# Design review: a minibinder against a GNAT family acetyltransferase

A tryptophan near the start of a short helix was the landmark of this site, on a GNAT family acetyltransferase from Actinomycetes. Arginines and an aspartate followed it along the helix, and proline-containing loops lay alongside.

Target sequence: MRSAERQPTTGVRVVPWTGDQFGDRVDEAMAIYVAAMGYPEYTGAQRAVSARKHVAHEGFACRAALLPDDTLVGFAYGYTTAPGQWWHDLVRRALAREHNTEWLDDAFELSELHVLPEHQGAGLGREVLLSLAGSLAHRAVLLSTPDSDTRAFRMYRSLGFVDLARNYLFPGDARPFAVLGASLPLTTATAD

Starting design, a 64-residue minibinder: MRKTREEYLKILKDLLEENKDDAVAADLYLAIIDTVETNKEMDEDAIYESIQDHAEKSEIYIEL

The binder's second helix lay against the target's Asp89, Leu90, Arg92 and Arg93, reaching Pro83 at one end and Pro171 at the other. Its third helix ran past the target's Gly84 and Trp86. All structures and binding effects described here were predicted from modelled interfaces, and none was measured.

1. The first variant changed the binder's aspartate 34 to glycine, in the second helix, where the aspartate formed a salt bridge with the target's Arg92. The replacement was predicted to be damaging, and the starting design remained the running best. No reliable binding arrangement emerged. Glycine offers no charge and favors helices poorly, and either could have mattered.

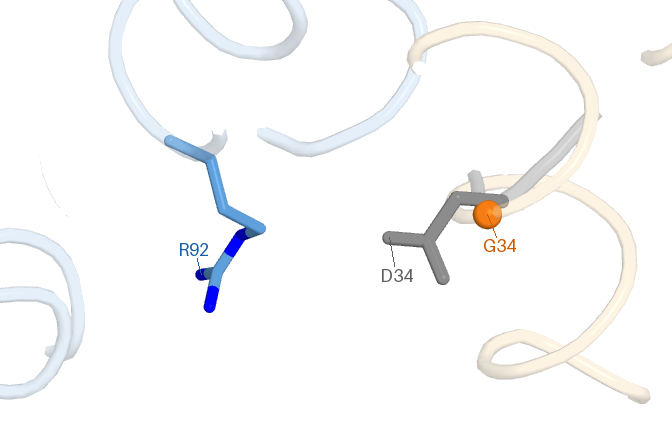
Aspartate 34 to glycine beside the target's Arg92, with the old side chain gray, the new one orange and target residues blue. Here and below, any dashes link polar atoms that lie close in one sampled model; the description keeps to bonds found in a majority of the models.

2. In the third helix, aspartate 53 to lysine replaced a residue hydrogen-bonded to the backbone of the target's Trp86. The modelled interaction got weaker, and the variant was set aside. It could not be placed with confidence. A backbone NH suits a carboxylate partner, a role that lysine probably could not fill.

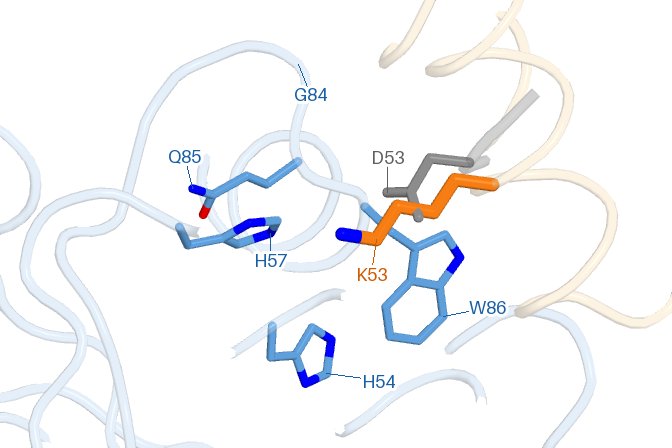
Aspartate 53 to lysine, with the target's His54, His57, Gly84, Gln85 and Trp86.

3. Leucine 30 to phenylalanine enlarged a second-helix side chain that rested against the target's Arg93. This was predicted to be tolerated, with no gain, and was not kept. The ring also lay against Arg93, suggesting that either nonpolar group could cover the arginine. Elsewhere, hydrogen bonds from binder Asp27 to target Tyr168 and from binder Lys57 to target His54 disappeared.

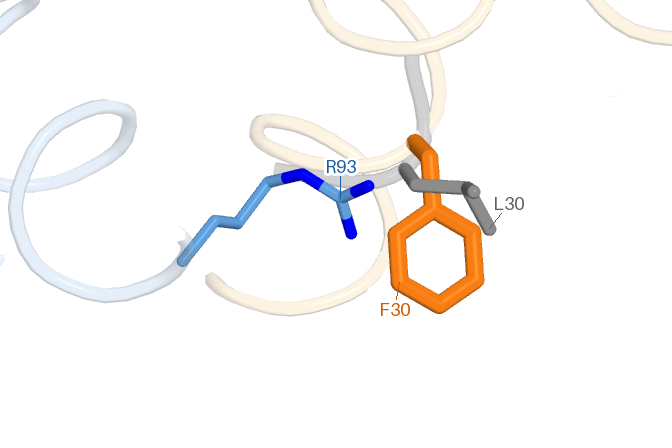
Leucine 30 to phenylalanine next to the target's Arg93.

4. Lysine 57 to asparagine altered a third-helix residue that lay against the target's Trp86 and hydrogen-bonded to the target's His54. The modelled interaction got much stronger, and this variant became the running best. Asparagine kept only the Trp86 contact, while binder Asp27 lost its bond to Tyr168 and binder Leu28 left Pro171. These contacts did not explain the gain. Removing a long, positive side chain near a site rich in basic residues may have helped.

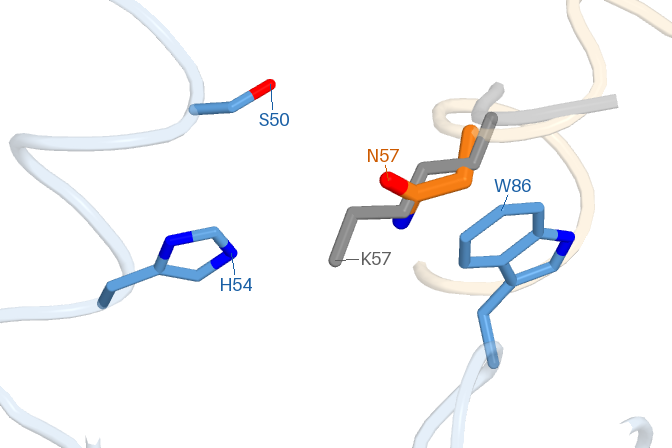
Lysine 57 to asparagine, with the target's Ser50, His54 and Trp86.

5. Aspartate 53 to histidine put a ring in place of the carboxylate bonded to the target's Trp86 backbone. The prediction was a damaging effect, so the aspartate stayed. Histidine preserved the backbone bond and packed against Gln85 and Trp86. Binder Val24 also gained contact with Leu169, and binder Asp27 packed against Arg93 and paired with Arg97. More contacts thus did not ensure improvement, perhaps because aspartate's charge or small size counted for more.

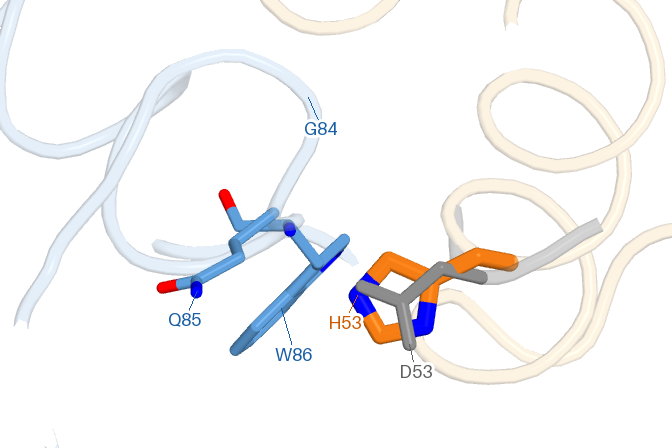
Aspartate 53 to histidine, with the target's Gly84, Gln85 and Trp86.

6. Methionine 42, in the loop between the binder's second and third helices, only grazed the target's Gly84. Changing methionine 42 to leucine left the modelled interaction about the same, and the running best stood. Leucine brushed Pro83 instead, so the position seemed too peripheral for this swap to matter.

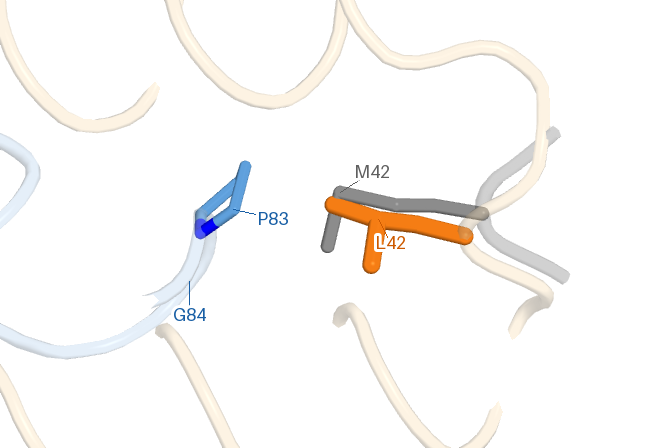
Methionine 42 to leucine near the target's Pro83 and Gly84.

7. Aspartate 34 to leucine was tried on the running best, where the aspartate no longer had a consistent target partner. It was predicted to be severely damaging and was dropped. Leucine made only marginal contact with the target's Arg93, while binder Ala31 lost its packing on Asp89 and binder Ser58 its hydrogen bond to Trp86. An acid near the arginines was probably useful even without a steady salt bridge.

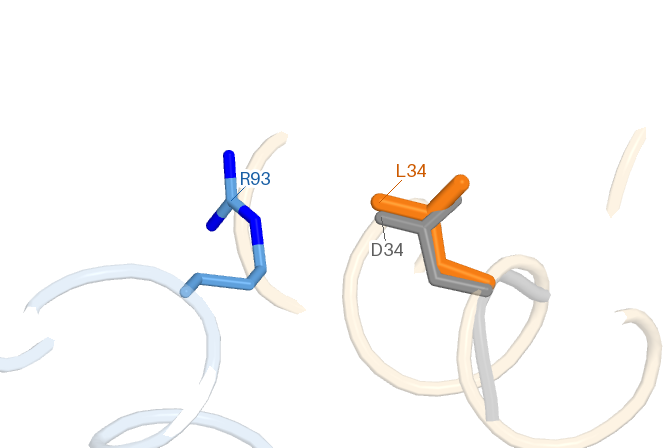
Aspartate 34 to leucine beside the target's Arg93.

8. Aspartate 53 to leucine exchanged the hydrogen-bonding partner of the target's Trp86 backbone for a nonpolar group of similar shape. The modelled interaction got much weaker, leaving the running best unchanged. Leucine packed on Gln85 but could not make the backbone bond. Binder Asp27 regained its bond to Tyr168 and binder Ala31 packed against Arg93, which apparently could not compensate for losing the carboxylate.

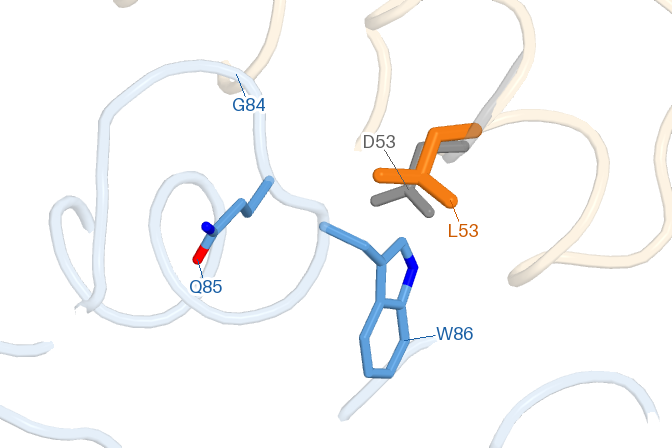
Aspartate 53 to leucine, with the target's Gly84, Gln85 and Trp86.

9. Aspartate 34 to glutamate lengthened by one carbon the acid that lacked a steady partner. The replacement was predicted to be advantageous and joined Asn57 in the running best. Glutamate formed salt bridges with the target's Arg92 and Arg93. Binder Asp27 recovered contacts with Arg93 and Tyr168, and binder Leu28 returned to Pro171. Given the glycine and leucine results, the likely explanation was the same charge with better reach, perhaps aided by glutamate's preference for helices.

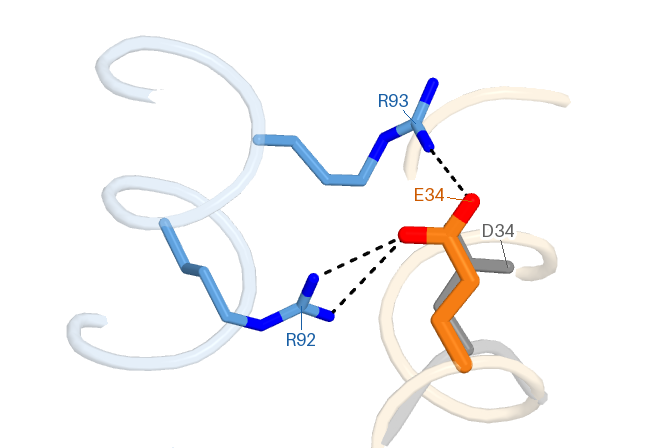
Aspartate 34 to glutamate, with the target's Arg92 and Arg93.

10. Threonine 35 to isoleucine removed a second-helix hydroxyl from a residue that packed against the target's Pro83 and Asp89 and hydrogen-bonded to Asp89. The predicted damage was large, and threonine was retained. The variant had no dependable placement on the target. Isoleucine is branched like threonine but bulkier and nonpolar, so it may have crowded Asp89 while depriving it of a partner.

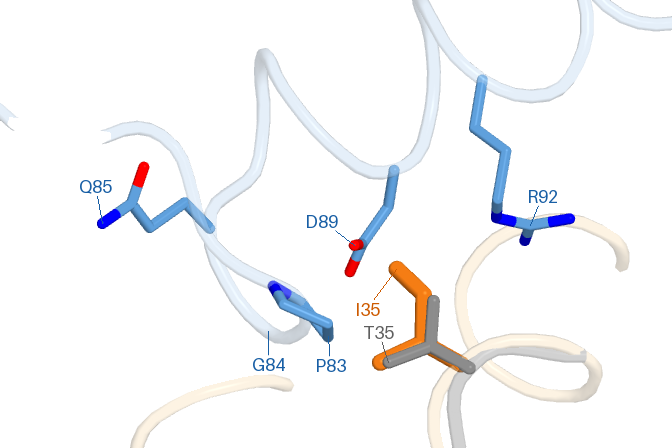
Threonine 35 to isoleucine, laid onto the earlier design's pose, with the target's Pro83, Gly84, Gln85, Asp89 and Arg92.

11. Serine 58 to alanine, in the third helix, took away a hydrogen bond to the target's Trp86. It was predicted to be tolerated but was not carried forward. Alanine made only faint contact with Trp86 and Pro171, and binder Val24 gained packing on Leu169. The serine's bond appeared dispensable, or its loss was offset.

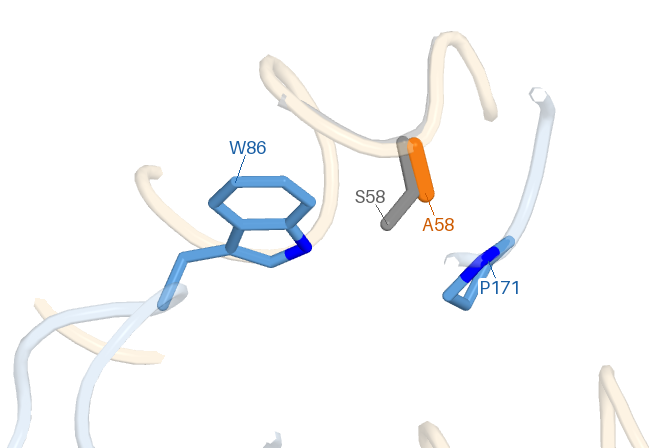
Serine 58 to alanine, with the target's Trp86 and Pro171.

12. The binder's serine 50 to isoleucine changed a third-helix residue that sat against the target's Gly84 and hydrogen-bonded to its backbone. The modelled interaction got stronger, giving a new running best. Isoleucine lay on Gly84 without the bond. New packing appeared from binder Val24 to Leu169, Glu34 to Arg92 and the binder's His54 to Gln85. Meanwhile, binder Leu28 left Pro171, Asn39 left Pro83, and Glu34 lost its Arg93 salt bridge. Glycine leaves its backbone exposed, and a larger nonpolar side chain plausibly covered it better.

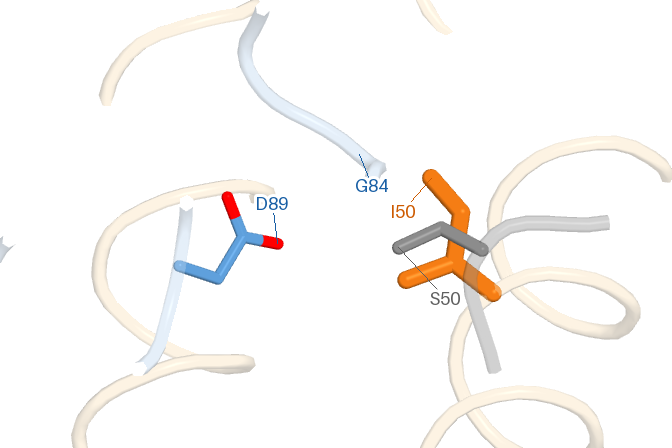
Serine 50 to isoleucine, with the target's Gly84 and Asp89.

13. Aspartate 53 to tyrosine came at a stage when the aspartate only just reached the target's Trp86. The modelled interaction became far weaker, and the variant was discarded. No convincing complex was obtained. Like lysine, histidine and leucine, tyrosine added bulk and removed negative charge, so the two causes could not be separated.

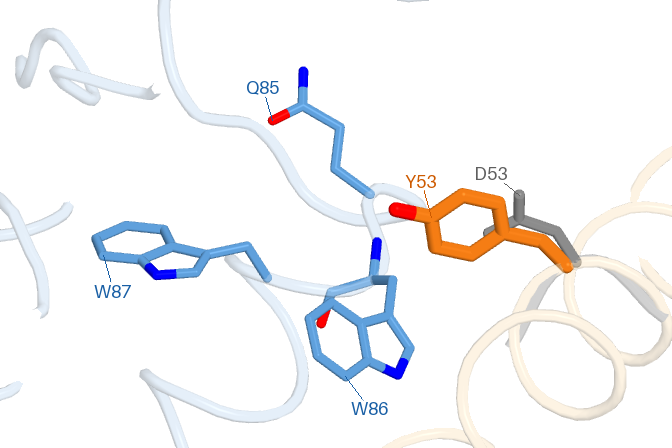
Aspartate 53 to tyrosine, laid onto the earlier design's pose, with the target's Gln85, Trp86 and Trp87.

14. Glutamate 56 to lysine reversed a third-helix charge. The glutamate had originally paired with the target's Lys53 but now hardly met it. The predicted effect was neutral, and the running best was unchanged. The new lysine sat near Lys53 despite their like charges, presumably because flexible side chains at the rim can be screened by water.

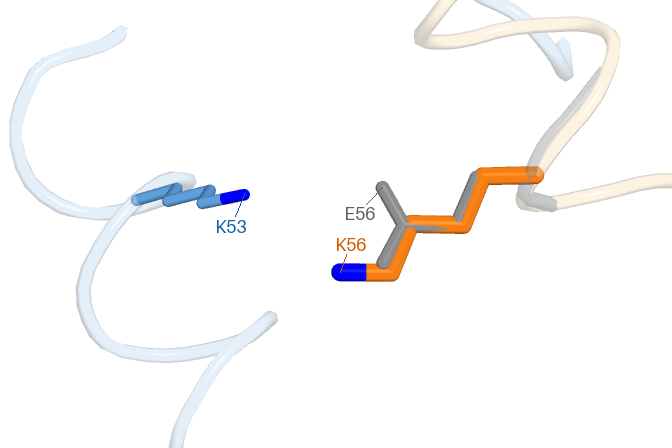
Glutamate 56 to lysine near the target's Lys53.

15. Asparagine 57 to valine made the residue resting on the target's Trp86 nonpolar. This was predicted to be tolerated, without benefit, so asparagine stayed. Valine packed on Trp86 as well. That supported the inference that the earlier gain came from losing lysine more than from asparagine's amide.

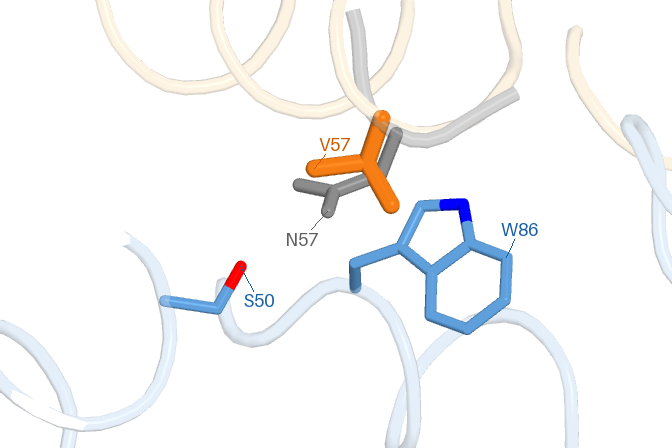
Asparagine 57 to valine, with the target's Ser50 and Trp86.

The best design overall combined lysine 57 to asparagine, aspartate 34 to glutamate and serine 50 to isoleucine. Its interface was modelled with confidence, and its predicted interaction was much stronger than the starting design's.

Final design: MRKTREEYLKILKDLLEENKDDAVAADLYLAIIETVETNKEMDEDAIYEIIQDHAENSEIYIEL

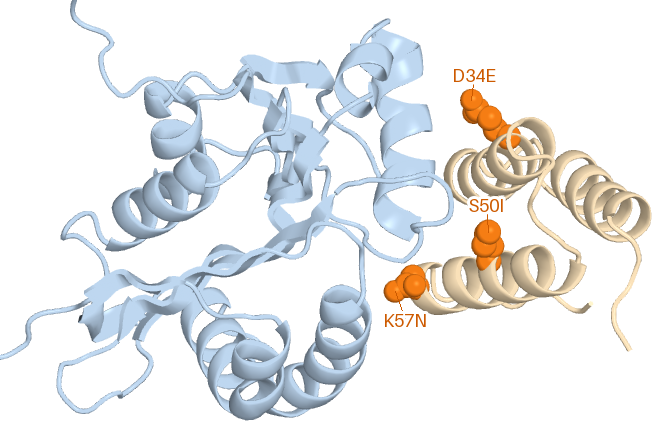
The whole final complex, with the target pale blue, the binder pale orange and side chains that differ from the start as orange spheres.

On the second helix, the predictions favored acids facing the target's arginines. Glutamate did best at binder position 34, beside Arg92, and Asp27 engaged Arg93, Arg97 and Tyr168. Binder Thr35 was preferred to isoleucine, and in the final model it hydrogen-bonded to Asp89 and Arg92. Binder Val24 covered Leu169 and Pro171, and Ala31 fitted against Asp89, Leu90 and Arg93. Positions 24, 27 and 31 were never varied, so their needs remained untested.

On the third helix, the predictions favored isoleucine at binder position 50 over the target's Gly84, aspartate at 53, and a compact, uncharged residue at 57 against Trp86. The binder's His54, also untested, spanned Gln85, Trp86 and Asp89. Binder positions 30, 42, 56 and 58 each accepted the one alternative tried. The predictions argued against lysine at 57, glycine or leucine at 34, isoleucine at 35, and any bulkier, non-acidic residue at 53.